# Designing an antibody Fv against a bacterial TetR-family regulator

The site on this target, a bacterial TetR-family transcriptional regulator, poses a mixed chemical problem. Its helices present leucines and other nonpolar side chains that call for close packing. The neighboring loops offer a histidine, a tyrosine and backbone groups, which need hydrogen-bond partners if they are buried.

Target sequence, possibly a single domain of the protein: MPEDSVEHAVGDGLLLLHEDFRNPVLRARGAAWGTVLARALGRPLHADEAEGVRLGCQLARVWQGALVWWAFTREGAPRVALKTALEDWLRTAGY

Starting Fv: VH: EVKLVESGGGLVQPGGSRKLSCAASGFFFFLHPMAWVRQAPGKGPEWVAFIRANPTNKYYADTVTGRFTISRENAKNTLYLEMSSLRSEDTAMYYCARLQRFSPRGYFIDYWGQGTSVTVSS VL: DVVMTQTPLSLPVSLGDQASISCRSSQSLVDSDGDTSLHWYLQKPGQSPKLLIYKVSTRFSGVPDRFSGSGSGTDFTLKISRVEAEDLGVYFCSQLFGNSLTFGGGTKLEIK

Modelled complex:
């Protein structure tokens, strides 16, 4: 479940990225999870699936960047940091 | 399963106030623009208020501007409509509506709640 | 403001008939992306409205293919190829673009 994977995003995720990229099975699972997340985030933004996936990919990248930034700063709860970053994107993009 | 459940309606005296709530579930609420749409008995639907996924972007029909306030608590998956200075012409079924985008500024309502009735009478 | 005008106001039919409902807007509903913001809803007695067709002609999930939408610019039509009892109720067209949402006055589809 993509929500479960995202909710476990912390230092372990950052430390394991190198292995995920090198292992074909783990890399394939990461790509599949990313696709599921992009579709889930993008569906509310656009009824056309291709455009929804494009927008959802932008949100997924914001999500991942916020996790990395939170992992460096450790300020507040990670869920709050993620939510703030996504809401900032929505504001800037006019949603 | 998308679910929208309105509450808070009832009888109100003219000049009174009422707060409506809409509990949302089954989707990422914070990503969806939301609206309140009302329907007087025997009439077509009438837009009341619209709020974007960003809660600071709010828009109102001229008939309710200055009297009604739309808001949302994204953490609680809840949409609100605060109504004040109520008049008899505000008597209607009030629907919570979820908006789906199909273009940068184009929308349609894909799901409506069951509605909550507000009756303004002396 | 965009004004949405529906005709007829009432459409008596027999089951199995074809039905045709017209909606006209006071201005073009084509947006800057070339999409047209015209949608159709059905409200059955005692129920909230439900989406039938969005963007002129795209059927929403679960809507039977006897419903079809067409039109462009300012003139739009909803057709029902064979009316069934479950199709009775009030049909609304609407537009929803930017900060503007407007509904037509409705067309009641009823048995003769």
């Amino acid at each position: 479940m993509p929500e479960d994977s995202v909710e476990h995003a912390v230092g372990d995720g950052l430390l394991l990225l190198h292995e995920d990229f090198r292992n074909p099975v783990l890399r394939a699972r990461g790509a599949a999870w990313g696709t599921v997340l992009a579709r889930a985030l993008g569906r509310p933004l656009h009824a056309d699936e291709a455009e929804g996936v494009r927008l959802g990919c932008q949100l997924a990248r914001v999500w991942q960047g916020a996790l990395v930034w939170w992992a460096f700063t450790r300020e507040g709860a990670p869920r709050v940091a993620l939510k703030t970053a996504l809401e900032d994107w929505l504001r800037t993009a006019g949603y | 399963e998308v679910k929208l459940v309105e509450s808070g309606g009832g009888l109100v005296q003219p000049g009174g106030s009422r707060k409506l709530s809409c509990a949302a579930s089954g989707f990422f609420f914070f990503l969806h623009p939301m609206a309140w749409v009302r329907q007087a008995p025997g009439k077509g639907p009438e837009w009341v208020a619209f709020i974007r996924a960003n809660p600071t972007n709010k828009y109102y029909a001229d008939t309710v501007t200055g009297r009604f306030t739309i808001s949302r608590e994204n953490a609680k998956n809840t949409l609100y409509l605060e109504m004040s200075s109520l008049r008899s012409e505000d008597t209607a079924m009030y629907y919570c509506a979820r908006l789906q985008r199909f273009s940068p500024r184009g929308y349609f309502i894909d799901y409506w709640g069951q509605g909550t009735s507000v009756t303004v009478s002396s | 403001d965009v004004v949405m005008t529906q005709t007829p106001l009432s459409l008596p039919v027999s089951l199995g008939d074809q039905a045709s409902i017209s909606c006209r807007s006071s201005q073009s509903l084509v947006d800057s992306d070339g999409d047209t913001s015209l949608h159709w809803y059905l409200q059955k007695p005692g129920q909230s409205p439900k989406l039938l067709i969005y963007k002129v002609s795209t059927r929403f999930s679960g809507v039977p293919d006897r419903f079809s939408g067409s039109g462009s610019g300012t003139d739009f039509t909803l057709k029902i190829s064979r009316v069934e009892a479950e199709d009775l109720g009030v049909y609304f067209c609407s537009q929803l673009f930017g900060n503007s949402l407007t509904f037509g006055g409705g067309t009641k589809l009823e048995i003769k």

All structures and binding effects here come from computation, not measurement. Residues are numbered sequentially along each chain, not by an antibody scheme.

At the start, heavy CDR-H1 lies against target A40, L41, P44, L86 and L90. CDR-H2 meets R91 and the terminal Y95 of the target, while CDR-H3 follows target R43 to A47 and also reaches Y95. Each variant is built on the current lead and compared with it.

## 1. Heavy P33→M

Heavy P33, in CDR-H1, has no steady contact with the target. With methionine here, predicted binding is reduced, and the starting design remains the current lead. The complex cannot be modelled with confidence. Proline may help shape the loop in this context, but the contacts offer no explanation.

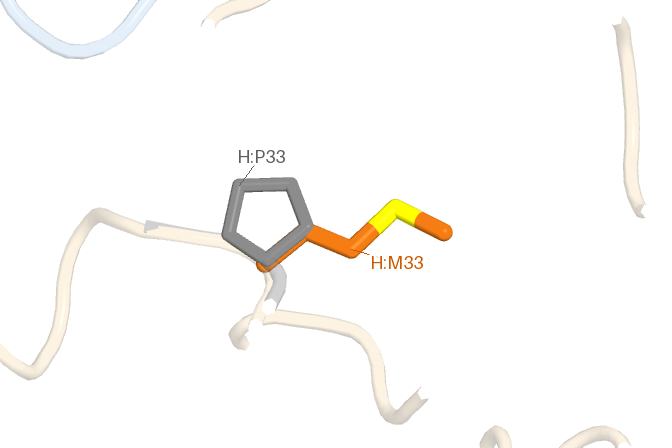
Heavy P33→M, with the old side chain gray and the new one orange; target residues, blue in these close-ups, are too distant to appear here. Throughout, dashed lines are the polar contacts of just the one model drawn; some don't hold up in repeat predictions, and the text doesn't count them.

## 2. Heavy F28→L

Heavy F28, also in CDR-H1, rests against target A40. Leucine leaves predicted binding essentially unchanged and is not kept. It only grazes target A40 and L41, which suggests that the aromatic ring contributes little.

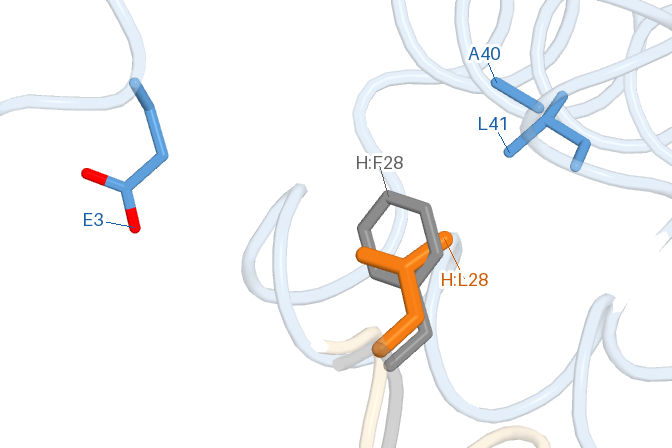
Heavy F28→L beside target E3, A40 and L41.

## 3. Heavy F28→L, H32→S, P33→M and A53→P

Heavy F28 and H32 lie against target A40 and P44, respectively. Heavy P33 has no lasting contact, and heavy A53, in CDR-H2, brushes target L90 and Y95. Together the changes are expected to enhance affinity, and this variant becomes the current lead.

Heavy L28 now meets target V6, L41 and P44, and heavy P53 fits against target L90 and Y95. Heavy S32 only skims target P44, while heavy M33 makes no steady contact. Heavy Q100 gains target H46, though heavy L31, N54 and R101 each lose some packing. A better nonpolar fit is plausible, but no single change can take the credit. Two of them did not help alone, so context seems to matter.

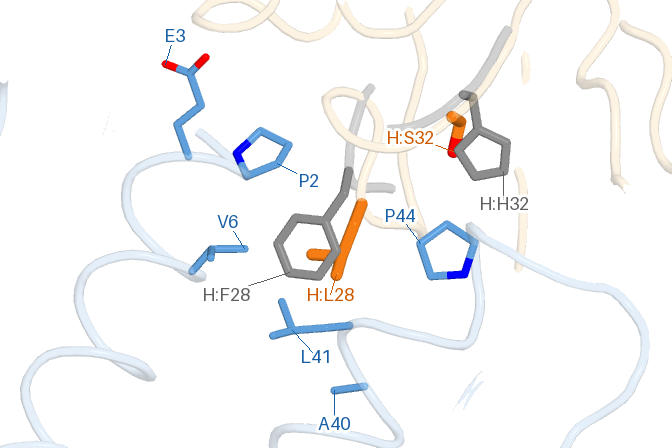
Heavy F28→L and H32→S, with target residues including V6, A40, L41 and P44.

## 4. Heavy F30→Y

Heavy F30, in CDR-H1, sits against target E3 and L86. Adding a hydroxyl to its ring is expected to reduce affinity, so phenylalanine stays. No reliable binding mode emerges. A polar group may be costly beside this largely nonpolar surface.

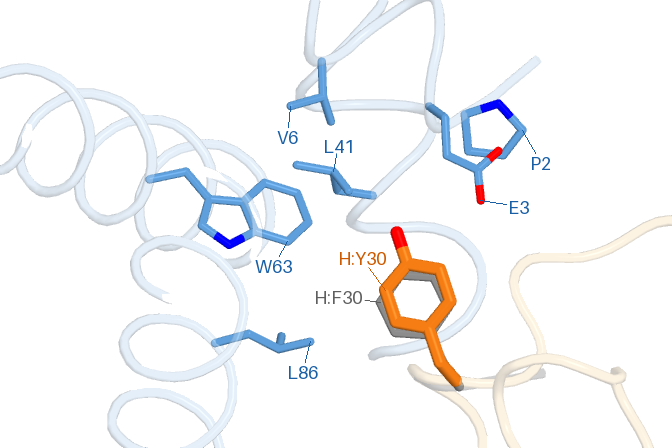
Heavy F30→Y among target E3, V6, L41, W63 and L86.

## 5. Heavy L28→F, R101→T and F102→M; light Y54→W

Heavy L28 contacts target V6, L41 and P44. In CDR-H3, heavy R101 forms a backbone-to-backbone hydrogen bond with target A47, and both packs against and hydrogen-bonds to target Y95. Heavy F102 brushes target H46 and A47, and the framework residue light Y54 grazes target A47.

Predicted binding is greatly reduced, and the set is dropped. The placement of the Fv becomes uncertain. Losing the well-connected arginine is a likely contributor, though its effect is not isolated.

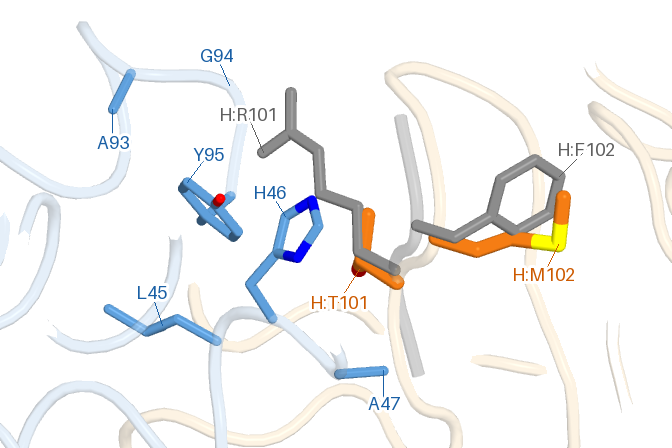
Heavy R101→T and F102→M near target L45, H46, A47 and Y95.

## 6. Heavy R101→I

This variant replaces only heavy R101, which links target A47 and Y95. Isoleucine is expected to reduce affinity sharply and is not adopted. The model gives no dependable complex. A shorter, branched hydrocarbon probably lacks the reach to lie along target Y95, and it has no side-chain hydrogen-bond donor.

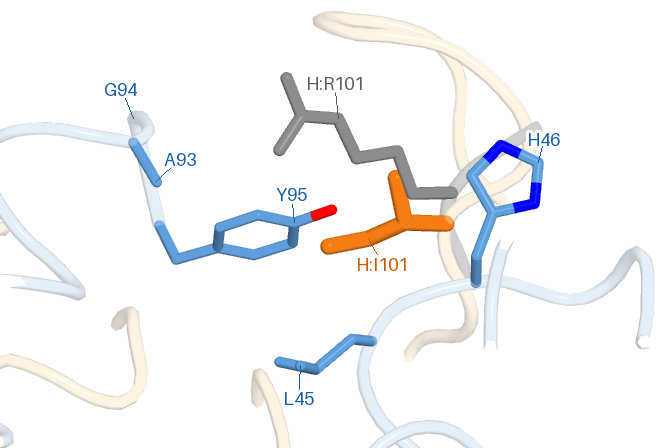
Heavy R101→I with target L45, H46, A93, G94 and Y95.

## 7. Heavy R52→K

Heavy R52, in CDR-H2, lies against target Y95 and hydrogen-bonds to the backbone of target G94. With lysine, predicted binding is greatly improved, giving a new current lead.

Heavy K52 keeps the Y95 packing but not the hydrogen bond, so the contacts do not explain the gain. Lysine retains the positive charge, and its slimmer tip may fit the end of the target chain more easily.

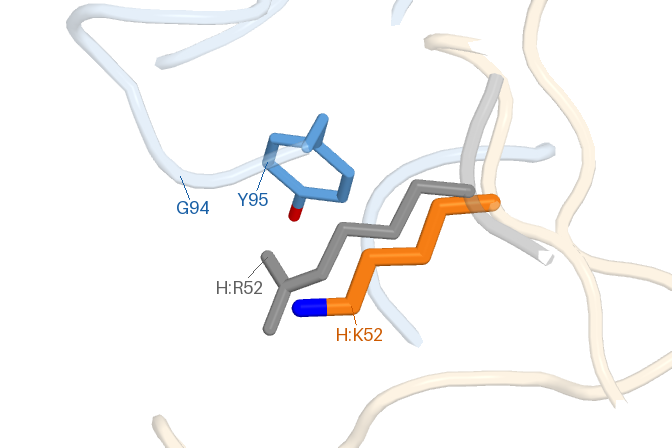
Heavy R52→K next to target G94 and Y95.

## 8. Heavy L28→P, L31→Y, R101→G and S103→R

Heavy L28 and L31 both cover target L41 and P44, with L31 also reaching target L45 and L59. Heavy R101 holds target A47 and Y95, and heavy S103 just touches target H46. The combination is expected to reduce affinity severely, and the current lead stands.

No trustworthy arrangement is found. Tyrosine may crowd the leucine-rich patch while glycine removes the arginine's side-chain contacts, but these effects cannot be separated.

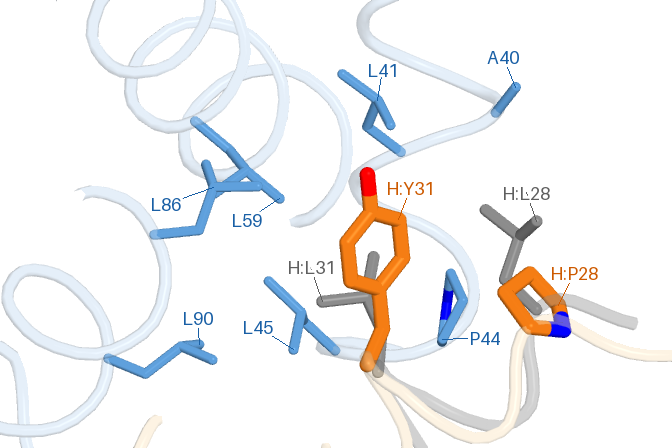
Heavy L31→Y and L28→P facing target L41, P44, L45 and L59.

## 9. Heavy N54→V, Q100→Y and R105→G; light S100→R

Heavy N54 lightly touches target L90 and Y95. Heavy Q100 hydrogen-bonds to the backbone of target R43 and H46 and lies against H46 and A47. Neither heavy R105 nor light S100 has a steady contact. Predicted binding is reduced by a wide margin, and none of the changes is kept.

Heavy V54 packs against target L90, R91 and Y95. Heavy Y100 keeps the R43 bond but trades target H46 and A47 for packing on R43 and P44, and the other two positions stay out of contact. Heavy L31 gains target L90, while heavy F30 loses target W63 and L86. The new packing may come at the cost of better contacts elsewhere.

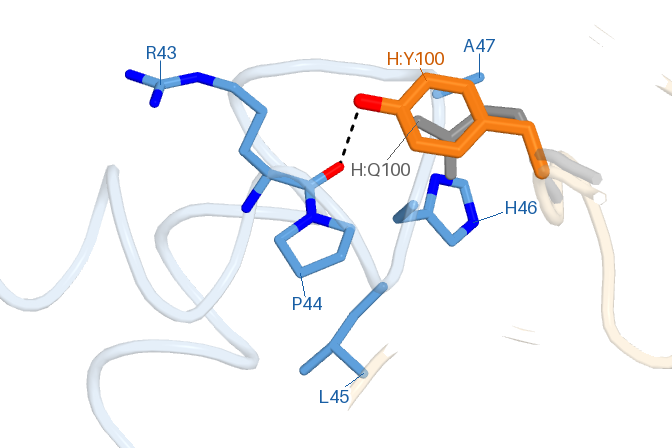
Heavy Q100→Y along target R43, P44, L45, H46 and A47.

## 10. Heavy F30→Y

In the current lead, heavy F30 rests on target W63 and L86. Tyrosine is again expected to reduce affinity and is set aside. It contacts the same residues, which suggests that the cost lies in bringing a hydroxyl into nonpolar surroundings.

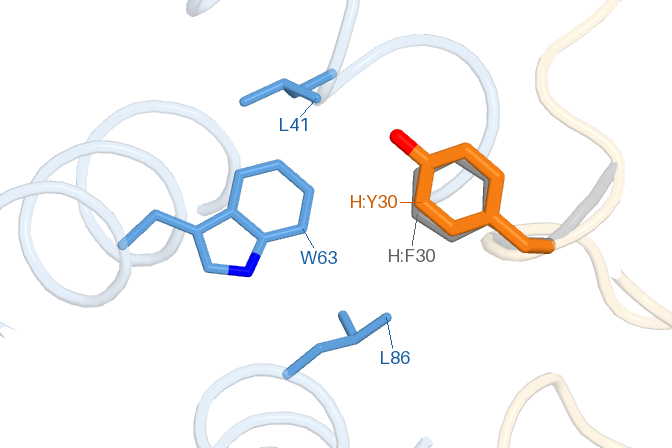
Heavy F30→Y against target L41, W63 and L86.

## 11. Heavy L99→A

Heavy L99, at the base of CDR-H3, has no persistent target contact. Trimming it to alanine is expected to enhance affinity, and the variant takes over as the current lead.

Alanine makes no steady contact either. However, heavy M33 now reaches target Y95, while heavy Q100 gives up its packing on target H46 and A47. The effect is probably indirect, with the smaller residue letting nearby loops settle differently.

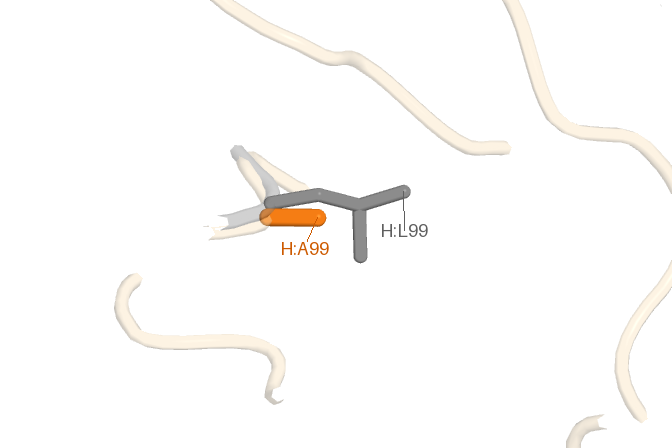
Heavy L99→A, with no target residue near enough to draw.

## 12. Heavy L28→G, P53→M, R101→E and S103→A

Heavy L28 covers target L41 and P44, and heavy P53 covers target L90 and Y95. Heavy R101 engages target H46, A47 and Y95, while heavy S103 grazes H46. Predicted binding is far weaker, so the set is discarded.

The complex is too uncertain to read. Lost packing at heavy 28 and the reversed charge at heavy 101 are both plausible causes.

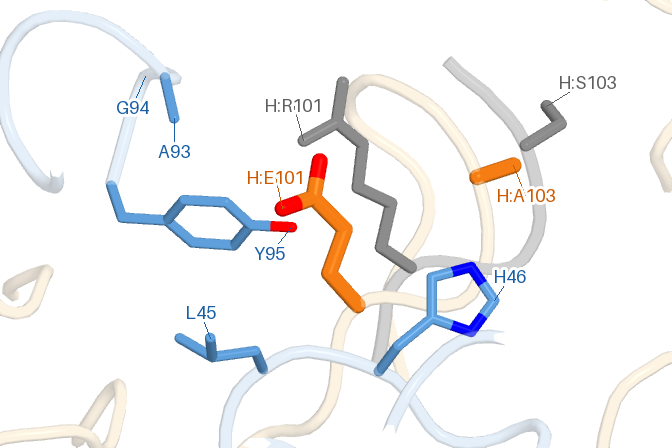
Heavy R101→E and S103→A near target L45, H46, G94 and Y95.

## 13. Heavy N57→W

Heavy N57, in CDR-H2, makes only glancing contact with target Y95. Predicted binding is about the same with tryptophan, and asparagine is retained.

The large ring spreads over target R91, G94 and Y95, and heavy K52 gains a hydrogen bond to the G94 backbone. Extra contact at this edge apparently brings no net benefit.

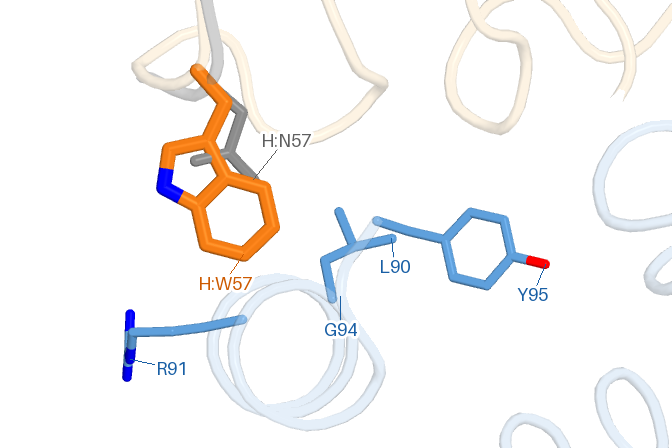
Heavy N57→W beside target L90, R91, G94 and Y95.

## 14. Heavy R101→P

Heavy R101 packs against target H46 and Y95 and hydrogen-bonds to Y95 and the A47 backbone. Proline is expected to reduce affinity, so arginine stays.

Heavy P101 keeps the backbone bond and touches target L45, and heavy Q100 regains target A47. The H46 and Y95 contacts disappear, suggesting that the backbone bond cannot make up for the missing side chain.

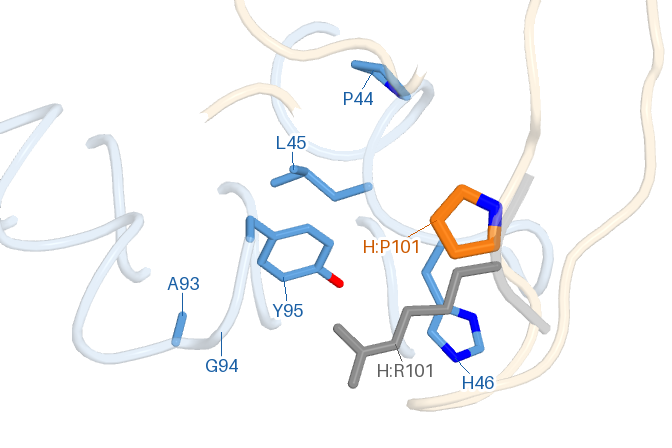
Heavy R101→P with target P44, L45, H46 and Y95.

## 15. Heavy S32→G, P53→K, N54→F and F108→R

Heavy S32 skims target P44, and heavy P53 sits against target L90 and Y95. Heavy N54 shares a backbone hydrogen bond with target Y95, and heavy F108, in CDR-H3, rests on target A47. Predicted binding is strongly reduced, leaving the current lead in place.

The model finds no convincing fit. Placing charges at two nonpolar contacts may be responsible, although no change is tested separately.

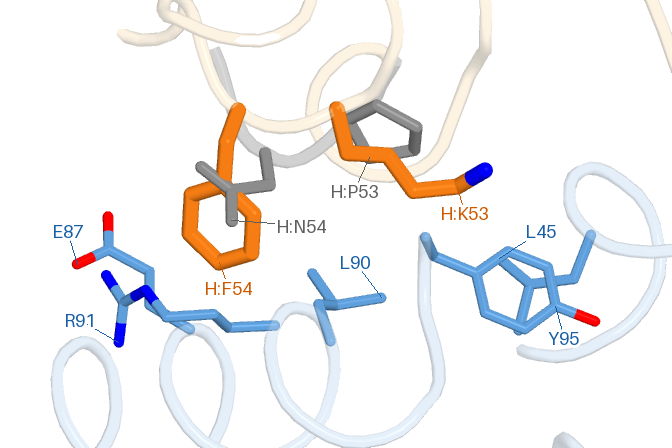
Heavy N54→F and P53→K near target L90, R91 and Y95.

## 16. Heavy S32→L

Heavy S32 has only marginal contact with target P44. A leucine here is expected to reduce affinity substantially and is not carried forward.

Heavy L32 does pack against target P44, and heavy Q100 recovers target H46 and A47. Yet heavy M33 loses target Y95 and heavy R101 loses target H46. The added bulk may shift the neighboring loops out of position.

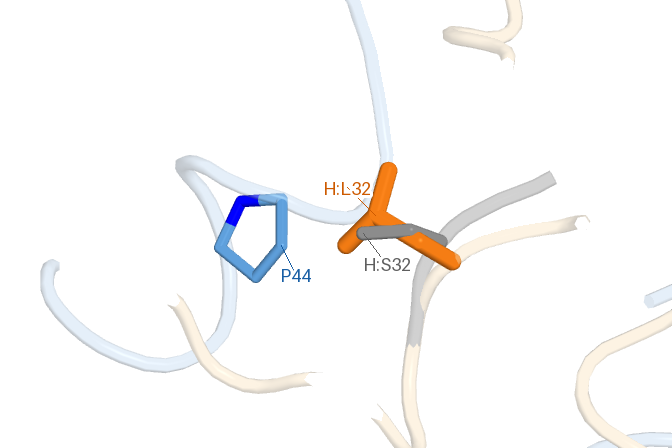
Heavy S32→L next to target P44.

## 17. Heavy K52→W

Heavy K52 lies along target Y95. With tryptophan, predicted binding is greatly reduced, so lysine is kept. No well-defined complex results. The rigid, uncharged ring may be too bulky, consistent with the earlier preference for lysine over arginine.

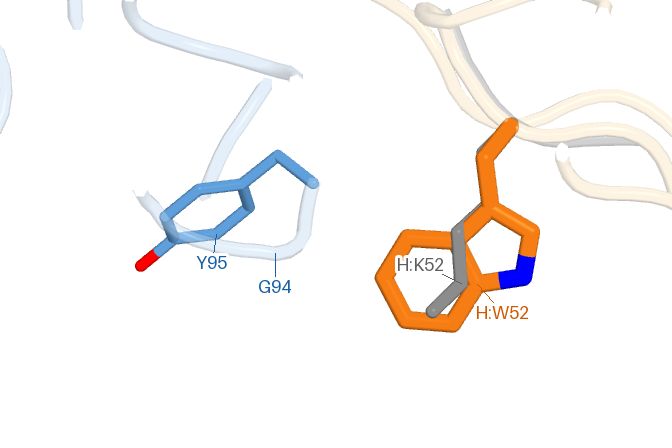
Heavy K52→W beside target G94 and Y95.

## The final design

Variant 11 is the best design overall. It carries heavy F28→L, H32→S, P33→M, R52→K, A53→P and L99→A, with the light chain unchanged. Its predicted binding is much better than that of the starting design, and its modelled interface is moderately confident.

Final Fv: VH: EVKLVESGGGLVQPGGSRKLSCAASGFLFFLSMMAWVRQAPGKGPEWVAFIKPNPTNKYYADTVTGRFTISRENAKNTLYLEMSSLRSEDTAMYYCARAQRFSPRGYFIDYWGQGTSVTVSS VL: DVVMTQTPLSLPVSLGDQASISCRSSQSLVDSDGDTSLHWYLQKPGQSPKLLIYKVSTRFSGVPDRFSGSGSGTDFTLKISRVEAEDLGVYFCSQLFGNSLTFGGGTKLEIK

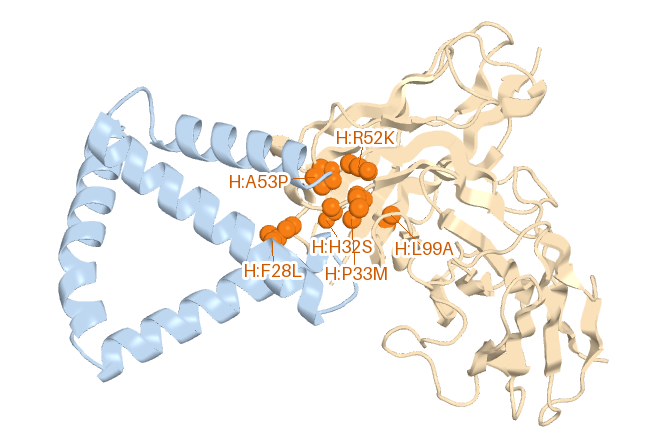
The final complex, with the target pale blue, the Fv pale orange and side chains that differ from the start as orange spheres.

## What this target wants from a binder

On the helical surface, the predictions favor nonpolar side chains from CDR-H1. Heavy L28 and L31 cover target L41 and P44, with L31 extending to L45 and L59. Heavy F30 meets target W63 and L86, where phenylalanine is preferred to tyrosine.

Target Y95 is the hub of the modelled interface, surrounded by heavy M33, K52, P53, N54 and R101. The clearest preferences are a slim, positive lysine at heavy 52 and a long, hydrogen-bonding arginine at heavy 101. CDR-H3 also bonds to the target backbone, at R43 through heavy Q100 and at A47 through heavy R101, while heavy F108 covers A47.

The predictions favor small residues at heavy 32 and 99, namely serine and alanine. They argue against a hydroxyl on the ring at heavy 30, leucine at heavy 32, tryptophan at heavy 52 and every replacement tried for heavy R101. Enlarging a side chain just to add contact, as at heavy 32 or 57, brings no predicted gain.